The target is an antibiotic biosynthesis monooxygenase, or possibly one domain of it.

Target sequence: MAYVVQAVWTARDGEESAVADIVRIITPLSRQEPGNLGYQAHVSTDDPRRFMIYEQYVDAAAFEAHRASAHFQKYVVGDCLARLASREVVAYEPLDP

The site lay toward the C-terminal end of this sequence, where a helical stretch ran through a short loop into a strand. The binder was a 93-residue minibinder that met this surface with its first and second helices.

Starting binder sequence: NKMLEITEEKLEIIFNIYEIATDILEKGEYSEGDKEIARLFYEQVPLILKQNRRAREEAEEKGIDDKELKQKMDKLEDVAKEALDSAKQIINN

Structure prediction before any mutation:
Amino acid sequence: MAYVVQAVWTARDGEESAVADIVRIITPLSRQEPGNLGYQAHVSTDDPRRFMIYEQYVDAAAFEAHRASAHFQKYVVGDCLARLASREVVAYEPLDP
Amino acid sequence: NKMLEITEEKLEIIFNIYEIATDILEKGEYSEGDKEIARLFYEQVPLILKQNRRAREEAEEKGIDDKELKQKMDKLEDVAKEALDSAKQIINN
């Protein structure tokens, strides 16, 4: 059963470009993870600080592997997080297989 | 030296975590966003410490006797402990 994640990141004022750059770096790295099925980032049409990342993994363990990865630790934990005003991460199951 | 490069990367990450946590603590009042950041730190720092311990074991297994590497691994543990204390303080207040 696929494990779907929606991450909504809101950049602090003036950090929008840096957050976008980080997301561009981690997108191909995340797509290369063995358990990743998809990783696509979006920016809000109404608020340039607001990003939404749609992620799919083969299961919850694959998502935990993503959170343990070197690129997550380097770019998300060690860099991006300080540039955010807020971060929300919610997991879903597909409604229809 | 690949092991030294990886350890230096982890140390940089830990130091950034420590600085972020210290900046939040200095506010004296913590938003829900601050607490969410601190919760992620509290989950991630033990994982980085576990990875550092595995790297130390690998160095011993390979007979690597590198003073700079040992010093950086030790520093990583010291700063990580402080970062964890700070993160826990933020979460609980």
């Amino acid at each position: 059963m696929a494990y779907v994640v929606q991450a909504v990141w809101t950049a602090r004022d003036g950090e929008e470009s840096a957050v976008a750059d980080i997301v561009r770096i981690i997108t191909p790295l995340s797509r290369q993870e063995p358990g990743n099925l998809g990783y696509q980032a979006h920016v809000s049409t109404d608020d340039p600080r607001r990003f939404m990342i749609y992620e799919q993994y083969v299961d919850a363990a694959a998502f935990e592997a993503h959170r343990a990865s070197a690129h997550f630790q380097k770019y998300v934990v060690g860099d991006c997080l300080a540039r955010l005003a807020s971060r929300e991460v919610v997991a879903y199951e597909p409604l229809d297989p | 030296n690949k092991m030294l490069e990886i350890t230096e990367e982890k140390l940089e990450i830990i130091f950034n975590i420590y600085e972020i946590a210290t900046d939040i603590l200095e506010k004296g009042e913590y938003s829900e966003g601050d607490k969410e950041i601190a919760r992620l730190f509290y989950e991630q720092v033990p994982l980085i410490l576990k990875q550092n311990r595995r790297a130390r074991e690998e160095a011993e297994e390979k007979g690597i006797d590198d003073k700079e590497l040992k010093q950086k691994m030790d520093k990583l543990e010291d700063v990580a402990k402080e970062a964890l204390d700070s993160a826990k303080q933020i979460i609980n207040n």

All structures here were computed rather than measured, so every effect on binding should be read as a prediction.

The target offered a hydrophobic center made of Phe72, Val77, Leu81 and Ala82, bordered by polar Gln73 and positively charged Arg67, Lys74 and Arg87. In the starting design, binder Ile17 and Ile20 from helix 1 and Ile37, Leu40 and Phe41 from helix 2 covered much of that center. At the edges, binder Glu9 paired with target Lys74, and binder Glu43 with target Arg67.

Trial 1 made the swaps Ile13→Glu + Leu40→Phe, and the result was a far poorer predicted binder than the starting design. Binder Ile13, on helix 1, had rested against target Gln73 and Lys74, while Leu40, on helix 2, had lain against target Leu81 and Arg87. The variant could not be placed reliably on the target, so its new contacts were unknown. Burying a carboxylate at position 13 or crowding position 40 with a ring could each have been costly, but the effects could not be separated. Neither swap was kept.

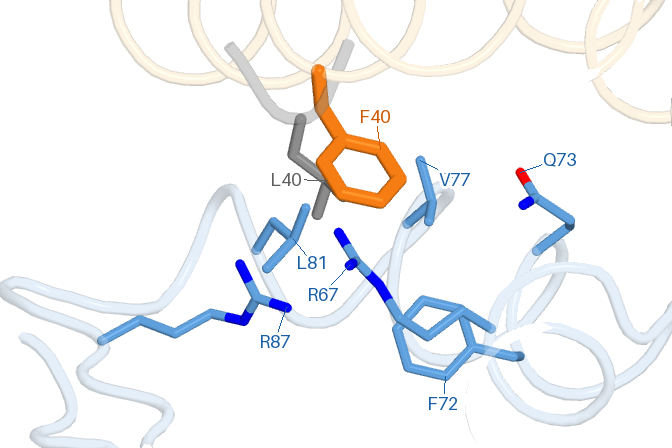
The Leu40→Phe swap, with the old side chain in gray, the new one in orange, and target residues including Val77, Leu81 and Arg87 in blue. These views use one predicted model apiece and draw its polar contacts as dashes; some don't hold up in repeat predictions, and the text doesn't count them.

Trial 2, Ile13→Val alone, greatly improved predicted binding over the starting design and became the running best. Valine lay against target Gln73 and Lys74 just as isoleucine had, and one helical turn away binder Asn16 gained a packing contact with target Gly78. Valine keeps the branched, nonpolar character of isoleucine with one carbon fewer, which may have let helix 1 settle closer. The contacts alone did not account for so large a gain.

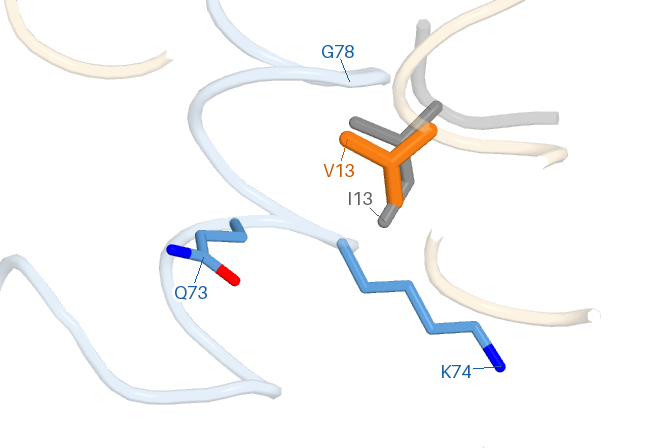
The Ile13→Val swap beside target Gln73, Lys74 and Gly78.

Trial 3 added Gly33→Phe, which was far superior by the score and was carried forward with Val13. Glycine at this position on binder helix 2 had made no lasting contact with the target. The phenylalanine ring spread across target Leu84, Ala85, Ser86 and Arg87, extending the interface onto the loop and strand. Binder Phe41 lost its contact with target Leu81, but the newly covered surface apparently outweighed that. Replacing a flexible glycine may also have steadied the helix.

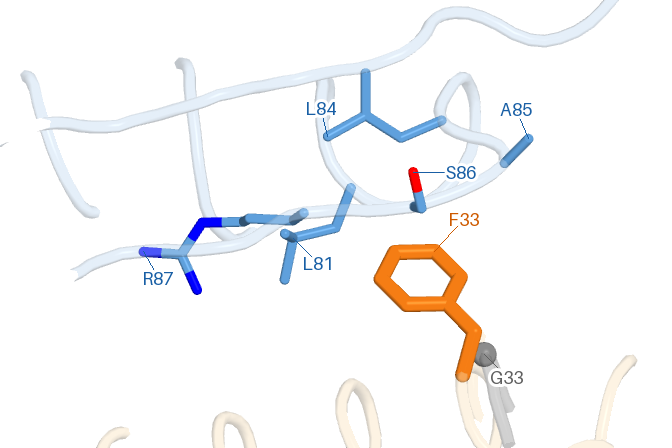
The Gly33→Phe swap with target Leu81, Leu84, Ala85, Ser86 and Arg87.

In trial 4, Phe33→Thr sharply reduced predicted binding, and the running best kept its phenylalanine. Threonine touched target Ala85 and formed a hydrogen bond to its backbone, but it no longer reached target Leu84, Ser86 or Arg87. The short, branched side chain probably engaged too little of this edge of the site, and that particular hydrogen bond did not make up the difference.

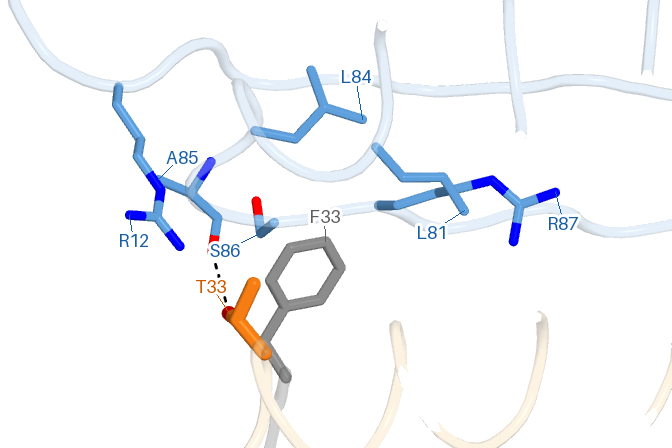
The Phe33→Thr swap near target Leu84, Ala85, Ser86 and Arg87.

Trial 5 combined Tyr18→Ile + Leu40→Glu and gave a better predicted binder, so both swaps entered the running best. Binder position 18, on helix 1, had no persistent target contact with either side chain. At position 40, leucine had by this stage been touching only target Leu81. Glutamate preserved that contact and added salt bridges to target Arg67 and Arg87. Its methylene groups can lie against a hydrophobic neighbor while its carboxylate reaches the arginines, making it the likelier source of the gain, although it was not tested apart from Ile18.

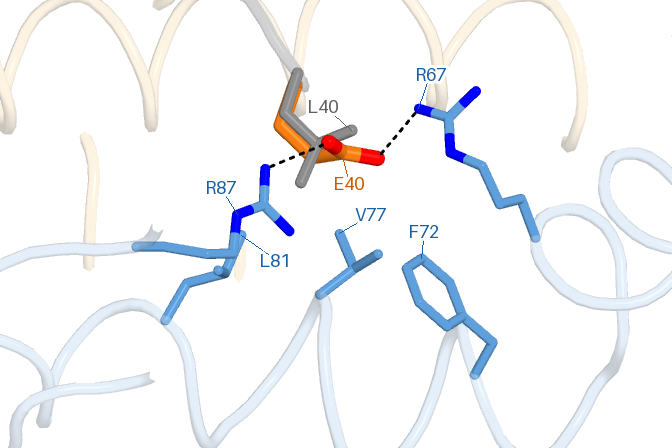
The Leu40→Glu swap among target Arg67, Val77, Leu81 and Arg87.

Trial 6, Gln44→Ile, was inferior to the running best by the score and was dropped. From helix 2, binder Gln44 had formed hydrogen bonds with target Gln73 and the backbone of target Arg67 while leaning on Val77. Isoleucine made nonpolar contact with target Gln73 and Val77, and binder Glu40 also came to touch Val77, but the hydrogen bonds were gone. This suggested that the amide's polar interactions were worth more here than extra hydrophobic surface.

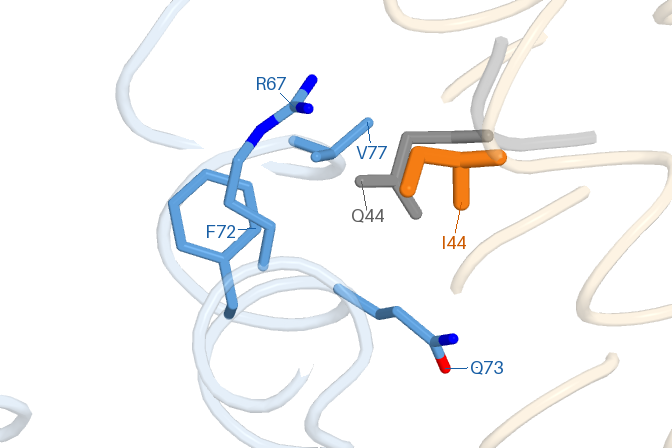
The Gln44→Ile swap with target Arg67, Phe72, Gln73 and Val77.

Trial 7 made the swap Glu40→Arg, producing a far poorer predicted binder. Arginine still lay against target Leu81, but it put a positive charge close to target Arg67 and Arg87, where glutamate had formed salt bridges. With the packing partner unchanged, the switch from attraction to repulsion was the most plausible cause. Glu40 stayed in the running best.

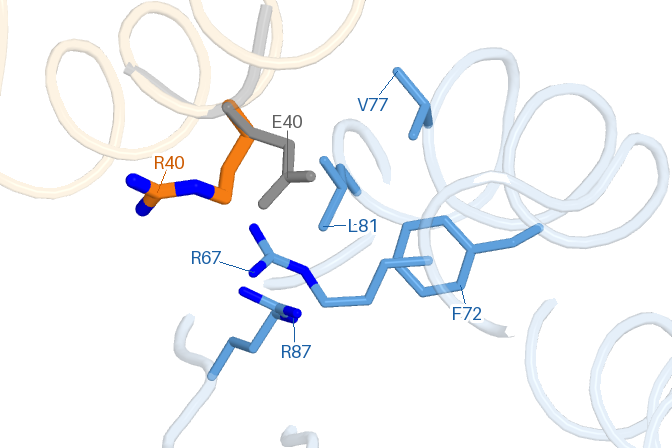
The Glu40→Arg swap among target Arg67, Leu81 and Arg87.

With Ile17→Val in trial 8, predicted binding was essentially unchanged. Binder Ile17, on helix 1, had sat against target Val77, whereas the shorter valine only grazed it. The same trimming that had mattered so much at position 13 thus made little difference one turn along, perhaps because binder Phe41 and Gln44 also covered Val77. The running best retained Ile17.

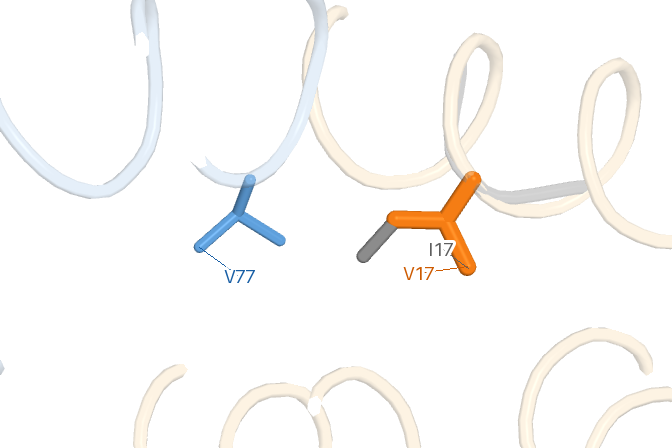
The Ile17→Val swap opposite target Val77.

Trial 9, Lys10→Arg, came out about level by the score and was not adopted. Binder Lys10, on helix 1, had donated a hydrogen bond to target Gln73, while arginine found no stable partner on the target. That bond seemed to contribute little, as is common for a long, flexible side chain that can interact with water instead.

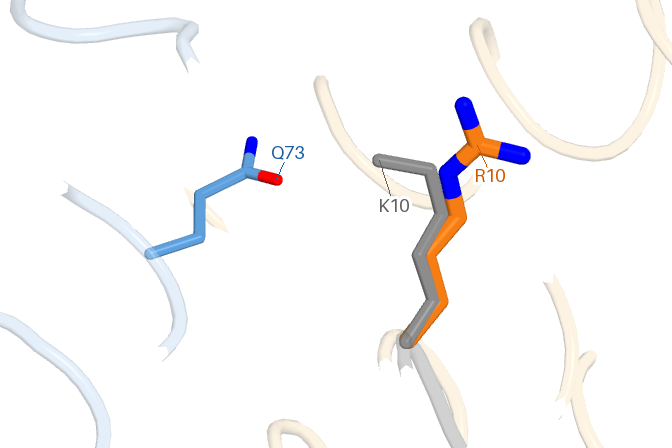
The Lys10→Arg swap near target Gln73.

Trial 10 paired Val13→Ala + Gln51→Met, and predicted binding was greatly reduced. Alanine only brushed target Gln73 and gave up valine's contact with target Lys74. On helix 2, binder Gln51 had hydrogen-bonded to target Gln73 and the backbone of target Ala68, whereas methionine held no consistent contact. Elsewhere, binder Glu9 lost its packing and salt bridge with target Lys74, and binder Asn16 lost its hydrogen bond to the backbone of target Gly78. New contacts from binder Ile20 to target Gly78 and from binder Glu40 to target Val77 did not compensate. The pattern suggested that helix 1 had shifted, but either swap or both could have been responsible, and both were discarded.

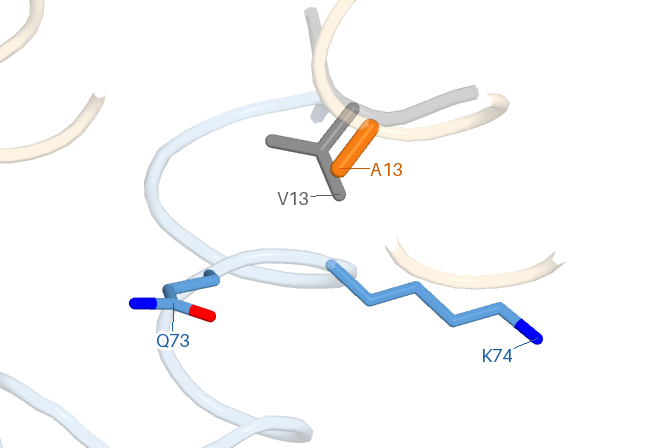
The Val13→Ala swap beside target Gln73 and Lys74.

Trial 11, Asn16→Ser + Leu47→Ile, yielded a predicted binder about as good as the running best, which stayed as it was. Serine remained against target Gly78 but lacked asparagine's hydrogen bond to its backbone. On helix 2, isoleucine touched target Ala68 as leucine had, and nearby binder Gln44 lost its hydrogen bond to target Gln73. Unless the swaps offset each other, these hydrogen bonds were dispensable. That hinted that the bond to the Arg67 backbone was the more important loss in trial 6.

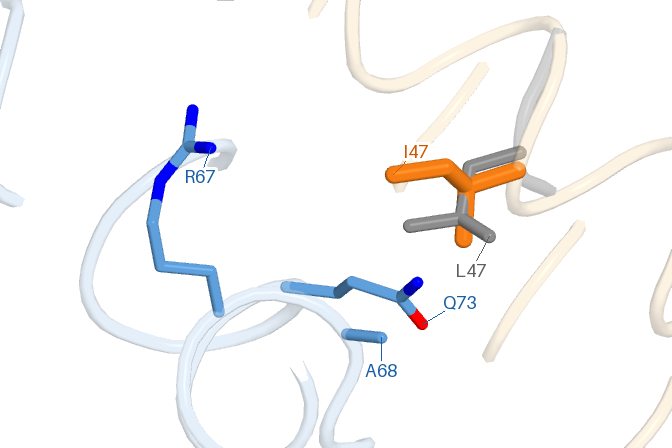
The Leu47→Ile swap with target Arg67, Ala68 and Gln73.

Trial 12 introduced Phe33→Glu + Gln44→Phe and was far inferior by the score, so neither swap was carried forward. Glutamate formed a salt bridge with target Arg12 and touched Ala85, but left target Leu84, Ser86 and Arg87. The ring at position 44 lay against target Arg67, Phe72 and Val77 without glutamine's hydrogen bonds. Binder Glu40 also lost its salt bridge to target Arg67, and binder Glu9 lost hold of target Lys74. The damage appeared to spread across the interface and could not be assigned to one swap.

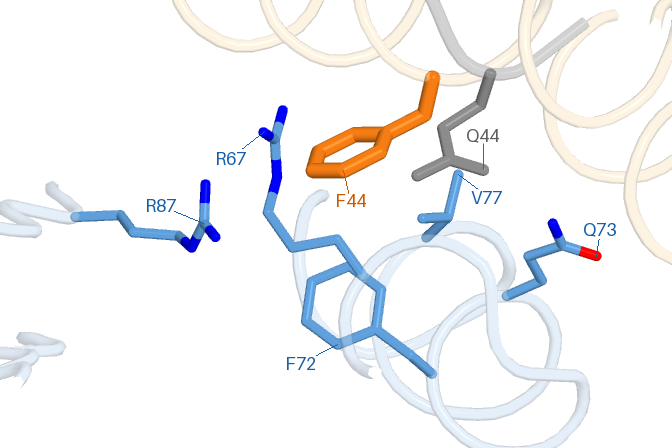
The Gln44→Phe swap among target Arg67, Phe72, Gln73 and Val77.

In trial 13, Phe33→Asn left predicted binding about the same, and Phe33 was retained. In place of the ring's broad contact, asparagine touched target Ala85 and hydrogen-bonded to the backbone of target Leu84. An aromatic ring was therefore not essential in this design. Phenylalanine and asparagine both engaged Leu84, which glycine, threonine and glutamate did not, so reaching the loop may have been what mattered. The comparison was imperfect, because glycine and threonine were assessed before Ile18 and Glu40 were present, and glutamate only with another swap.

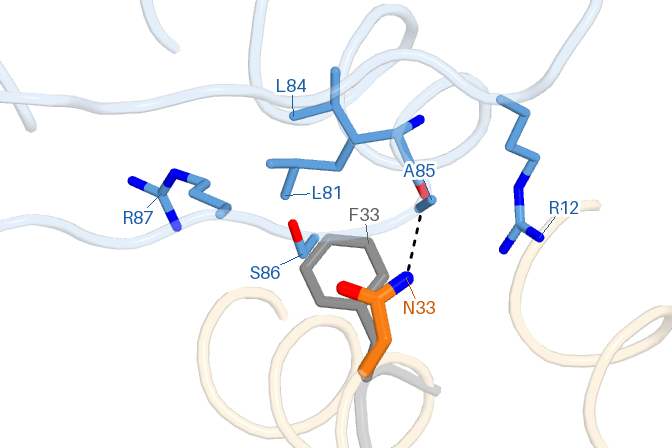
The Phe33→Asn swap near target Leu84, Ala85, Ser86 and Arg87.

Trial 14, Asp65→Leu, was roughly equal to the running best by the score. This binder residue sat in a loop away from the interface, and neither side chain engaged the target. Exchanging a charge for a hydrophobic group there presumably offered the target nothing, and Asp65 remained.

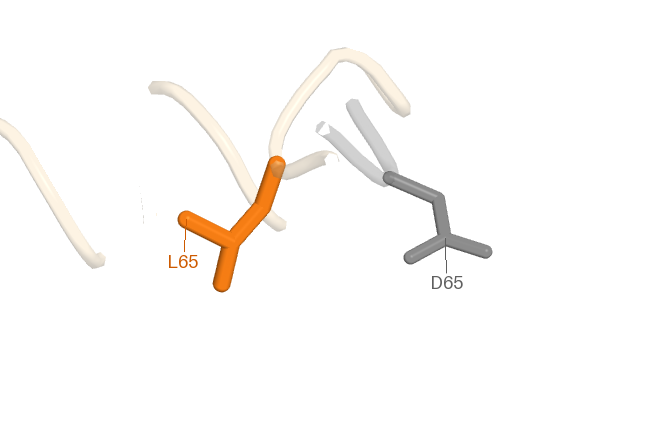
The Asp65→Leu swap, with no target residue close enough to be drawn.

After Glu9→Gln in trial 15, predicted binding was practically unchanged, and the swap was not kept. Glutamine on helix 1 still lay along target Lys74 but, being neutral, could not form glutamate's salt bridge. The charge pair seemed to add little, possibly because water screens such interactions at the rim of an interface.

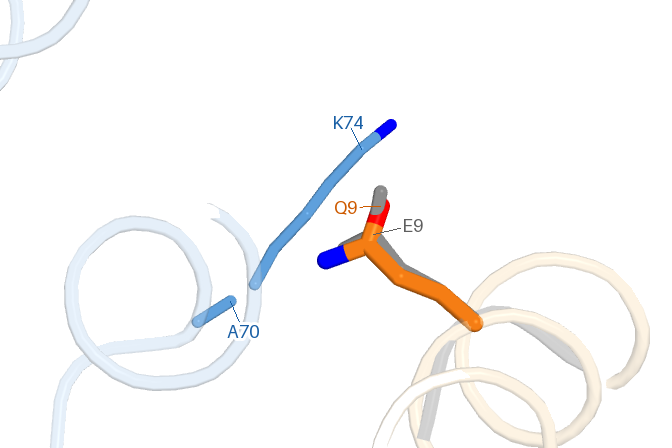
The Glu9→Gln swap beside target Ala70 and Lys74.

Trial 16, Phe15→Asn, gave neither a clearly better nor a clearly poorer predicted binder. Although position 15 belonged to binder helix 1, it made no sustained target contact before or after the swap, which probably explained why so large a change in size and polarity had so little effect. Phe15 stayed.

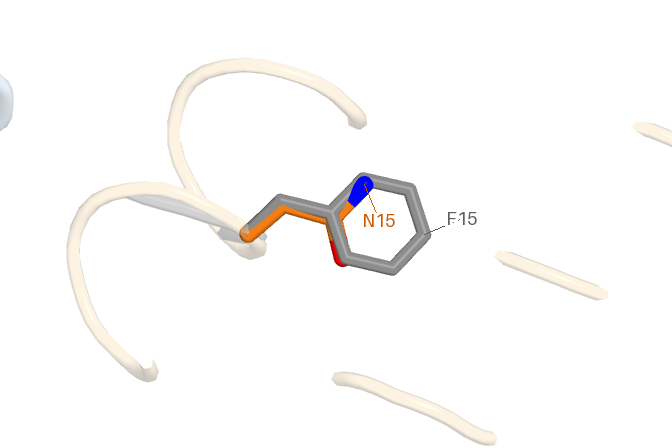
The Phe15→Asn swap, with no target residue near enough to appear.

The best design overall was the one from trial 5, carrying Ile13→Val + Tyr18→Ile + Gly33→Phe + Leu40→Glu. It was a far better predicted binder than the starting design, and its interface was modeled with confidence.

Final binder sequence: NKMLEITEEKLEVIFNIIEIATDILEKGEYSEFDKEIAREFYEQVPLILKQNRRAREEAEEKGIDDKELKQKMDKLEDVAKEALDSAKQIINN

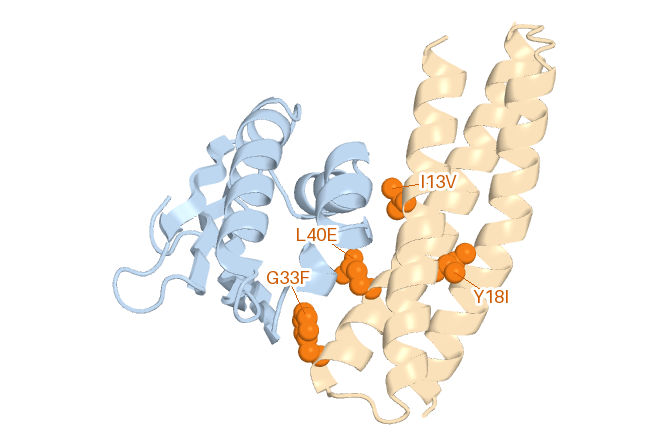
The whole final complex, with the target in pale blue, the binder in pale orange, and the side chains that differ from the start as orange spheres.

For this target, the predictions favored a hydrophobic center with acidic and amide side chains around it. Binder Ile17, Ile20, Ile37 and Phe41 covered target Val77, Leu81 and Ala82. Against target Gln73 and Lys74, position 13 did much better with valine than with isoleucine. Position 33 did best with a side chain that reached target Leu84, whether by phenylalanine's packing or asparagine's hydrogen bond. Glutamate was favored at position 40, between target Arg67 and Arg87, with binder Glu43 and Glu36 also pairing with those arginines. Position 44 favored glutamine, which could bond to the backbone of target Arg67.

The predictions argued against a positive charge at binder position 40, glycine or threonine at 33, and isoleucine at 44. Glutamate or alanine at 13, glutamate at 33, phenylalanine at 40 or 44, and methionine at 51 appeared only in much poorer paired variants, so they remained suspect without being individually to blame. The swaps tried at positions 9, 10, 15, 16, 17, 47 and 65 had little predicted effect, making these the likeliest places to tolerate variation.